# An antibody Fv against a DUF2185 protein

The target is a DUF2185 domain-containing protein from Bacteroidota. Its site combines largely hydrophobic strand residues, acidic loops and a short helix.

Target sequence: MTNRRNLKKLIFLILSIFGVFNSCQKTITKKFKESEKTVVFTTKFVVLENKEITSVYHYKEDNCWQFYSNDKFENYTEVAMLVGLGQIIKRDKTILEIADLPEGYFAFRKSKGEKWTIEKITD

Starting Fv: VH: QVQLVQSGAEVKKPGASVKVSCKAFGYNFLDYAIHWVRQAPGQGLEWVGWIGAKSGRTNYAQKFQGRVTMTRDTSISTAYMELSRLRSDDTAVYYCARRKRPGTLRFIWGQGTMVTVSS VL: DIQMTQSPSSVSASVGDRVTIACRASESIGLLLNWYQQRPGKAPQLLIYAASFLHSGVPSRFSGSGSGTDFTLTINSLQPEDFATYYCQQITKGKWTFGGGTKLEIK

In silico complex, binder last:
């Protein structure tokens, strides 16, 4: 009786863990609806200086995507870079975690590997 | 609502200076640079320069270097463009503009200020 | 400063025609180019940004293309309201430069 009950507990624990892993993995493999050739906005800090992407914007009025590091700038035209969406994905596949970010929202995190916080754009 | 409101029309004599103001409404003034553009009657658009609202850092088109001074007063959310040693070909409508949002190539424009330089 | 050379300086065309306007940068500007339309007596209005993106409300007969140094604005099937002056604008490296303009006139 004890061995049979312990085995059943062990099998249940293994199956529970297995199911949780599968569920989490599937939810993090989201895809952008835009093609990888879609032009997106970023900065020289991300592209040329290889800085981490810590914020992502999905604007409602033109459906554009923007990807930023923590680097500061007062005038975007000094640092502006336009690249294909596929180049951003290749650089950091963790942005796929928010590929379903709705229009009019932005996502931010402290650093790569941290959880995204999603908020409505209120500009 | 985001808005840039400019000072009224000016009439100046050659050799004088003019200072045009651009007051910001509806946003945090420190978050955006202010650009200045002019258009002489029947002529094309010319970029004059920009000023960082927070830092006060400036960047001028080479044509205006040495004649233009851009400043701002953060306590009243106002940017200024001063053009010295005026000549008749400085007659133009002067516009201020700020970027519509971070990471865009689109701008919100002021209503323009007509500056007339006549003898 | 980056120079923007716009051609032609003027063009005559009829309603229904297709017109192409060129803009050349003195050095690569990537995709950092806007197009503006200015009707007589009016302020300039944004038409296309980032070389090929139509501004909200711009008719699909307008299109932009190009990258690097060579850019084109194409207007298919001209309408009466399209007779205006068109300007390109580069916005890279913290400075702006406008092209000299192309005046589109009715033939």
């Amino acid at each position: 009786m004890t061995n049979r009950r312990n085995l059943k507990k062990l099998i249940f624990l293994i199956l529970s863990i297995f199911g949780v892993f599968n569920s989490c993995q599937k939810t993090i493999t989201k895809k952008f609806k835009e093609s990888e050739k879609t032009v997106v906005f970023t900065t020289k800090f991300v592209v040329l200086e290889n800085k981490e992407i810590t914020s992502v914007y999905h604007y409602k009025e033109d459906n554009c995507w923007q990807f930023y590091s923590n680097d500061k700038f007062e005038n975007y035209t000094e640092v502006a870079m336009l690249v294909g969406l596929g180049q951003i994905i290749k650089r950091d596949k963790t942005i796929l975690e928010i590929a379903d970010l709705p229009e009019g929202y932005f996502a931010f995190r402290k650093s790569k590997g941290e959880k995204w916080t999603i908020e409505k754009i209120t500009d | 609502q985001v808005q840039l409101v400019q000072s009224g029309a000016e009439v100046k004599k050659p050799g004088a200076s003019v200072k045009v103001s651009c007051k910001a409404f509806g946003y945090n003034f420190l978050d955006y640079a202010i650009h200045w553009v002019r258009q002489a009657p029947g002529q094309g658009l010319e970029w004059v320069g920009w000023i960082g609202a927070k830092s006060g850092r400036t960047n001028y088109a080479q044509k205006f270097q040495g004649r233009v001074t851009m400043t701002r007063d953060t306590s009243i959310s106002t940017a200024y463009m001063e053009l010295s040693r005026l000549r008749s070909d400085d007659t133009a409508v002067y516009y201020c503009a700020r970027r519509k949002r971070p990471g865009t190539l689109r701008f919100i424009w002021g209503q323009g200020t007509m500056v007339t330089v006549s003898s | 400063d980056i120079q923007m050379t716009q051609s032609p300086s003027s063009v005559s065309a009829s309603v229904g025609d297709r017109v192409t306007i060129a803009c050349r940068a003195s050095e690569s500007i990537g995709l950092l180019l806007n197009w503006y339309q200015q009707r007589p007596g009016k302020a300039p209005q944004l038409l296309i940004y980032a070389a090929s993106f139509l501004h909200s409300g711009v008719p699909s007969r307008f299109s932009g293309s190009g990258s690097g140094t060579d850019f084109t604005l194409t207007i298919n099937s001209l309408q009466p309201e399209d007779f205006a002056t068109y300007y390109c604008q580069q916005i890279t490296k913290g400075k702006w430069t406008f092209g000299g303009g192309t005046k589109l006139e009715i033939k």

All structures and binding outcomes here are computed predictions, not measurements. H: and L: mark the binder's heavy and light chains, and unprefixed residues belong to the target. Numbering is sequential along each chain. Each round mutates the template, the best design so far.

## Around target E78

Problem 1. Imagine a binder differing from the template only by H:R57H. How does its affinity compare?

Solution. Predicted affinity is comparable, so the template stays. The CDR-H2 arginine forms a salt bridge with E78, whereas histidine finds no lasting partner. The bridge seems dispensable, or is offset as H:H35 gains a hydrogen bond to N75 and H:L105 meets L82.

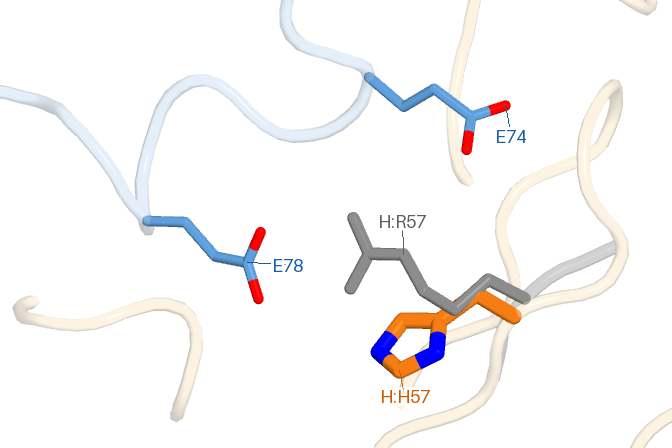
H:R57H near E74 and E78, with the old side chain gray, the new one orange and target residues blue. In every panel, a dashed line is a polar contact in that particular model; only those that persist from model to model count as bonds in the text.

Problem 2. Does H:W50R weaken or strengthen the binder's grip?

Solution. It weakens the predicted grip and is dropped. The CDR-H2 tryptophan lies against N75 and E78, while arginine holds neither. Backbone hydrogen bonds from H:S55 to E74 and L:G94 to T77 also go. A long, charged side chain may unsettle the neighboring loops.

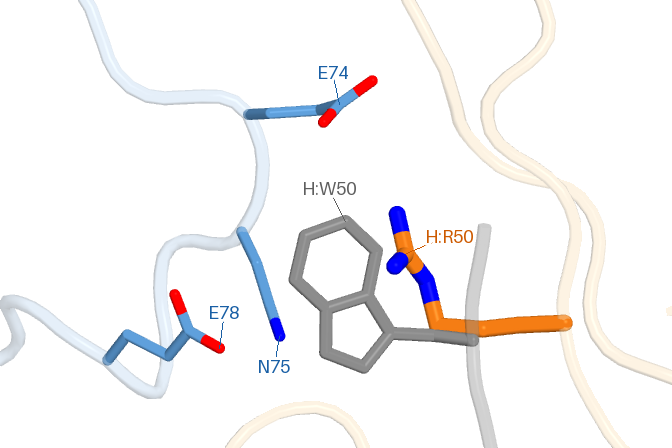
H:W50R with target E74, N75 and E78.

Problem 3. What is the binding outcome of L:G94N?

Solution. Predicted binding is about unchanged, and glycine stays. In CDR-L3, its backbone hydrogen bond with T77 gives way to asparagine's packing and hydrogen bonding with E78, apparently an even trade.

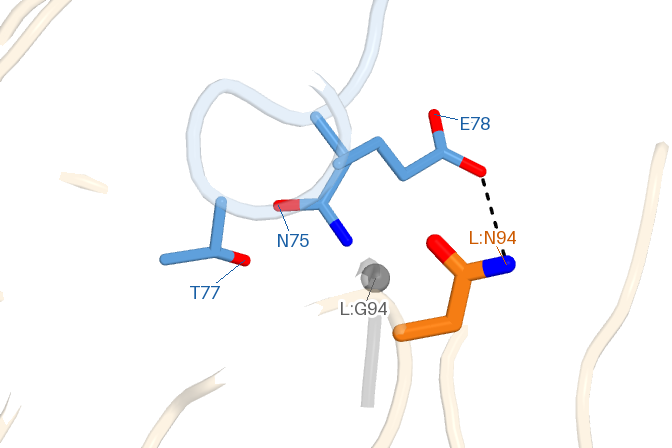
L:G94N with target N75, T77 and E78.

## The heavy-chain loops and CDR-L3

Problem 4. Does H:R101F weaken or strengthen binding?

Solution. Neither: modelled binding is steady, and the template stands. Phenylalanine preserves this CDR-H3 position's packing against Y59 but cannot form arginine's salt bridges with E61 and D62. Nearby H:R106 pairs with the same acids, which may cushion the loss.

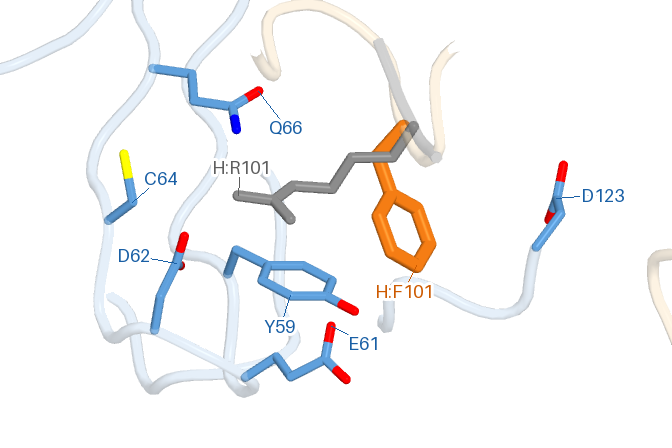
H:R101F with target residues including Y59, E61 and D62.

Problem 5. Does H:G52L reduce affinity?

Solution. No, predicted affinity stays about level, and glycine is retained. Glycine only grazes E74, while leucine rests against E74 and N75. Its CDR-H2 neighbors H:K54 and H:S55 lose backbone hydrogen bonds to E74, perhaps cancelling that gain.

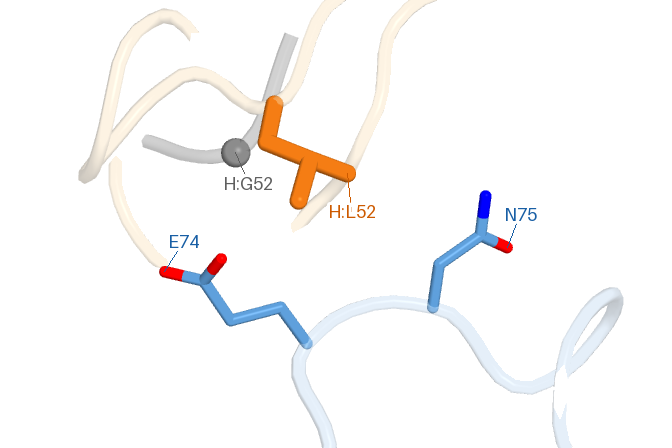
H:G52L with target E74 and N75.

Problem 6. Before H:T104G/L:T92S goes on the order sheet, does it hurt binding?

Solution. No, it greatly helps predicted binding and becomes the template. In CDR-H3, threonine lightly brushes Q66 and Y76, and glycine brushes F41 and Y68 too. In CDR-L3, serine skims T77 just as threonine does. H:G103 loses its hydrogen bond to Q66.

These contacts do not explain the gain. Smaller residues may let the loops settle with less strain, but neither mutation can be credited alone.

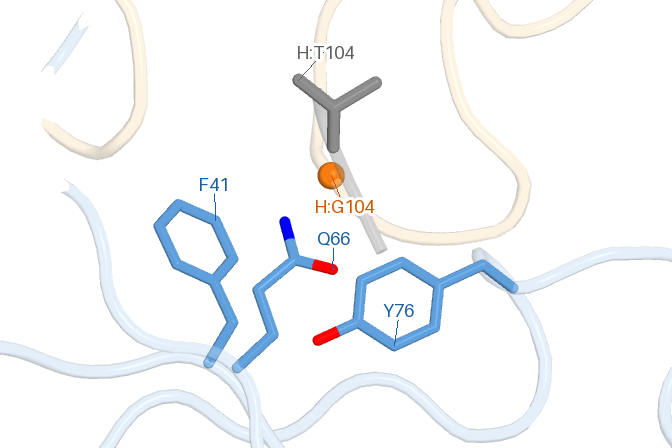
H:T104G with target F41, Q66 and Y76.

Problem 7. Imagine the template with L:K93N. How does its affinity compare?

Solution. Computed affinity is roughly unchanged, so lysine stays. Either residue bonds backbone to backbone with T77, an interaction needing no particular side chain. Asparagine adds a hydrogen bond to K44 without evident benefit.

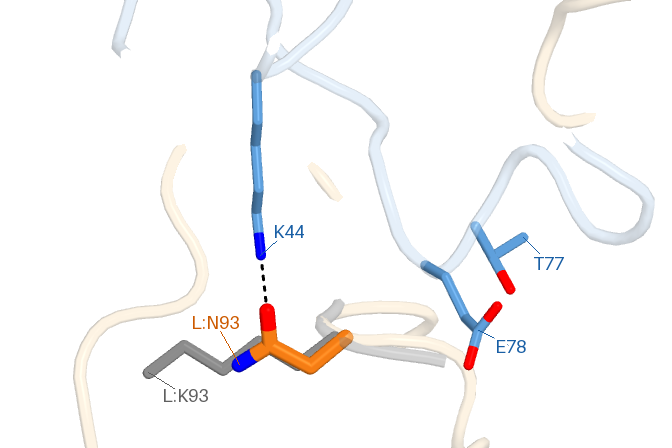
L:K93N with target K44, T77 and E78.

## The strands and the helix edge

Problem 8. Would L:F53R loosen or tighten the grip?

Solution. It tightens the predicted grip and joins the template. In CDR-L2, phenylalanine leans on V39. Arginine instead lies against C64 and donates a hydrogen bond to the D62 backbone. Hydrogen bonds also appear from L:S56 to E61 and L:G94 to N75. A positively charged donor plausibly suits the edge of this acidic loop.

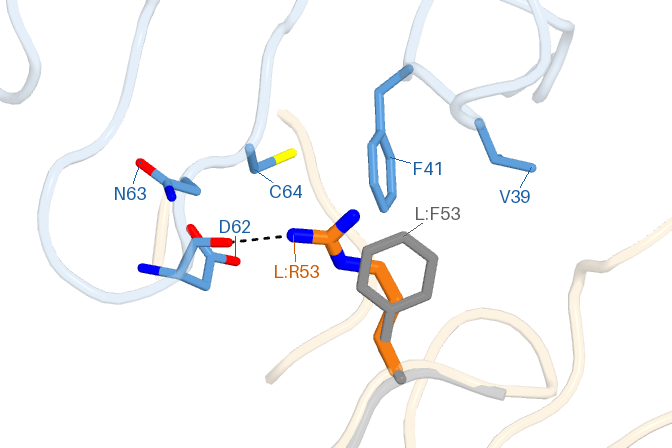
L:F53R with target residues including V39, D62 and C64.

Problem 9. How would you characterise binding after H:W50T?

Solution. It is essentially unchanged in the prediction, and tryptophan stays. Threonine gives up the ring's packing against N75 and E78 and scarcely reaches N75, which H:A33 now contacts. The ring thus looks dispensable, suggesting that round 2 reflects a poor fit for arginine, albeit on an earlier template.

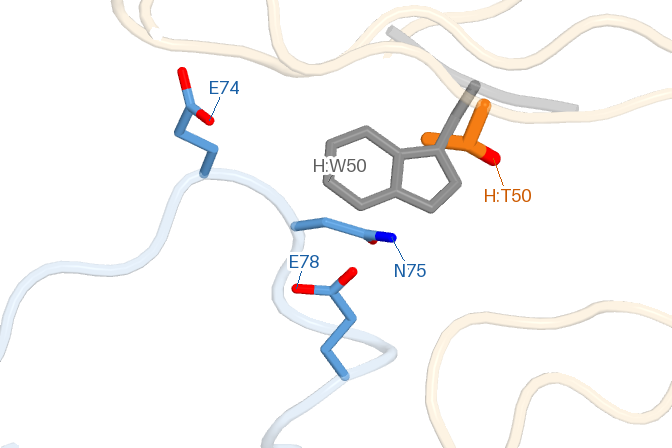
H:W50T with target E74, N75 and E78.

Problem 10. Does H:L105V/L:G94T weaken or strengthen binding?

Solution. It sharply weakens modelled binding and is discarded. In CDR-H3, leucine spans F41 and Y76, while the shorter valine keeps only F41. Threonine presses against T77 and E78 but loses glycine's backbone hydrogen bonds to N75 and T77. CDR-L1 packing against A80 and L82 also suffers. Both new residues branch near the backbone and may distort their loops, but their effects cannot be separated.

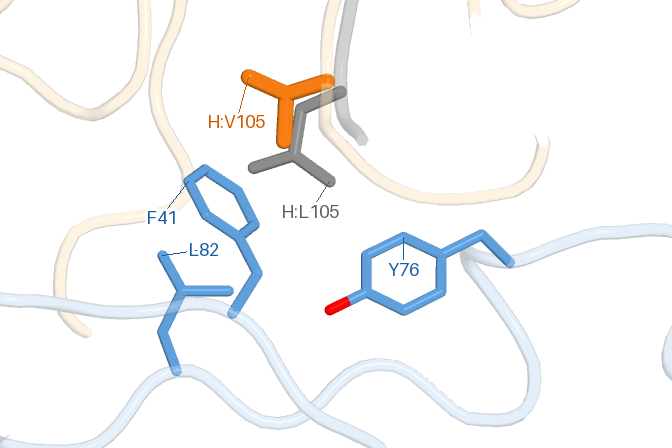
H:L105V with target F41, Y76 and L82.

Problem 11. Does H:W50M/H:A53Y reduce affinity?

Solution. Yes, predicted affinity falls steeply, and the template stands. Methionine keeps tryptophan's contact with N75 but loses E78. Tyrosine makes a backbone hydrogen bond to E74, which alanine hardly reaches. These modest changes do not explain the drop. Tyrosine might crowd CDR-H2, but neither mutation is tested alone.

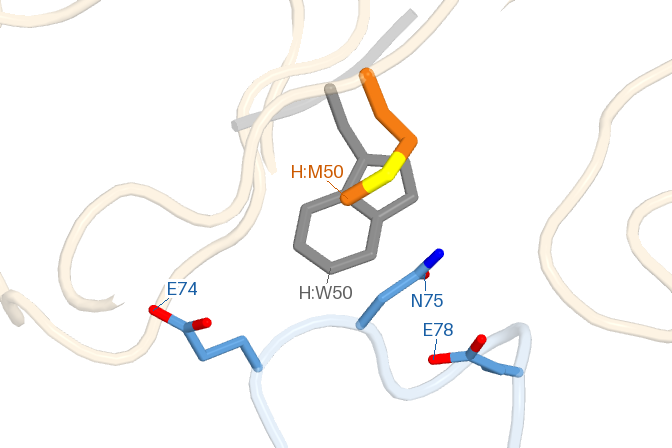
H:W50M with target E74, N75 and E78.

## Target T77 and the wider interface

Problem 12. Before ordering L:I91L, should we expect binding to suffer?

Solution. No, predicted binding improves, and the mutation enters the template. Both isomers sit against T77 from CDR-L3. Elsewhere, H:A33 and H:H35 engage N75 and H:A53 bonds to E74, while H:R99 loses its packing with Y76. Moving the branch away from the backbone may help the heavy chain seat itself.

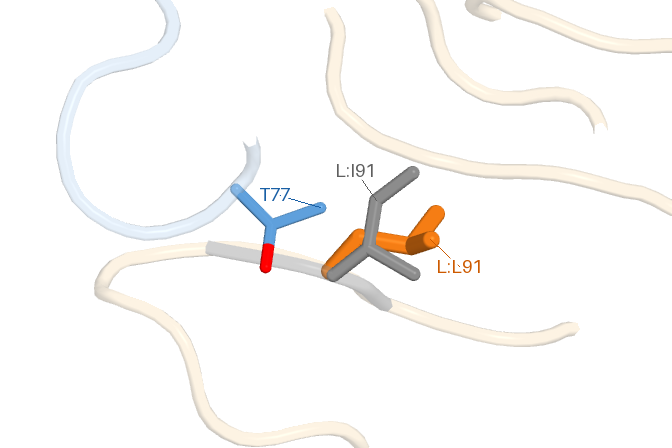
L:I91L with target T77.

Problem 13. Picture the template with H:R99N/L:L91I. How does its affinity compare?

Solution. Predicted affinity is comparable, so neither mutation is kept. The CDR-H3 arginine contacts F73 and bonds to the E74 backbone, whereas asparagine merely skims N75, Y76 and T77. Isoleucine, like leucine, contacts T77. New packing by H:L105 on L82 and H:F107 on T77 may offset the reversal of round 12.

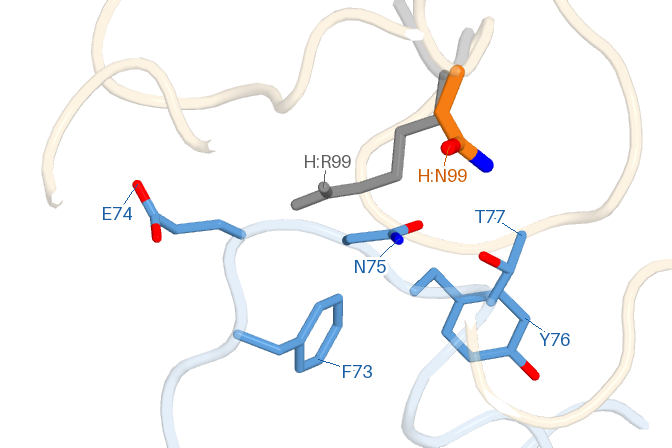
H:R99N with target F73, E74, N75, Y76 and T77.

Problem 14. Does H:W50Q/L:R53L weaken or strengthen the grip?

Solution. It greatly weakens the predicted grip and is dropped. Glutamine only grazes N75, losing tryptophan's packing there and at E78, and the H:R57 salt bridge disappears. Leucine contacts F41 but cannot replace arginine's hydrogen bonds to the V39 and D62 backbones. A cost for removing this arginine would fit round 8, though either mutation could contribute.

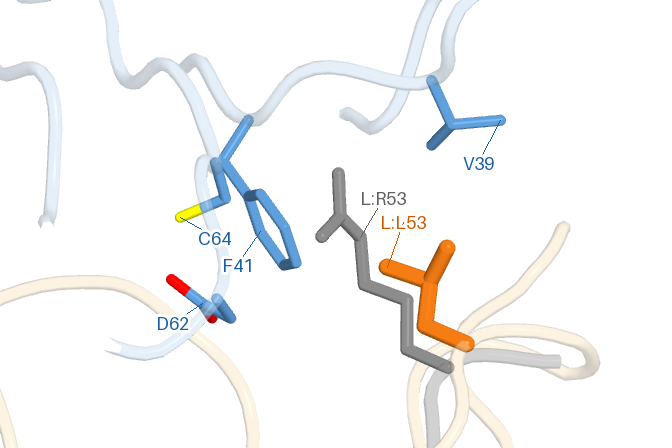
L:R53L with target V39, F41, D62 and C64.

## The whole interface

The best design is the round 12 template, carrying H:T104G/L:F53R/L:I91L/L:T92S. Its predicted binding is far better than the start's, and its interface is modelled with confidence.

Final Fv: VH: QVQLVQSGAEVKKPGASVKVSCKAFGYNFLDYAIHWVRQAPGQGLEWVGWIGAKSGRTNYAQKFQGRVTMTRDTSISTAYMELSRLRSDDTAVYYCARRKRPGGLRFIWGQGTMVTVSS VL: DIQMTQSPSSVSASVGDRVTIACRASESIGLLLNWYQQRPGKAPQLLIYAASRLHSGVPSRFSGSGSGTDFTLTINSLQPEDFATYYCQQLSKGKWTFGGGTKLEIK

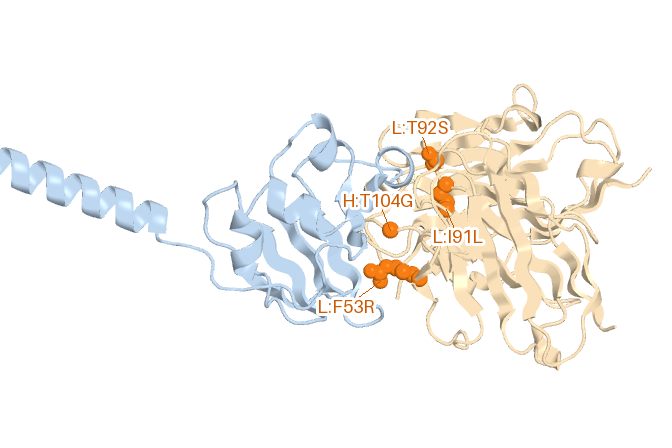
The final complex, with the target pale blue, the binder pale orange and side chains that differ from the start as orange spheres.

The predictions favor positive, hydrogen-bonding side chains beside E61 and D62, notably L:R53. H:R101 and H:R106 supply salt bridges there, although phenylalanine can replace the former. Hydrophobic or aromatic side chains cover the strands: H:L105 and L:Y49 at F41, and L:L31 and L:L32 at L82.

Around the helix, the predictions favor L:L91 against T77, alongside backbone hydrogen bonds from L:K93 and L:G94 to T77 and from CDR-H2 to E74. The small pair H:G104 and L:S92 brings the largest predicted gain, and H:W50 can give way to threonine.

They disfavor H:W50R and the combinations H:L105V/L:G94T, H:W50M/H:A53Y and H:W50Q/L:R53L. Side chains that add contacts at the expense of backbone hydrogen bonds, as in H:G52L and L:G94N, bring no predicted benefit.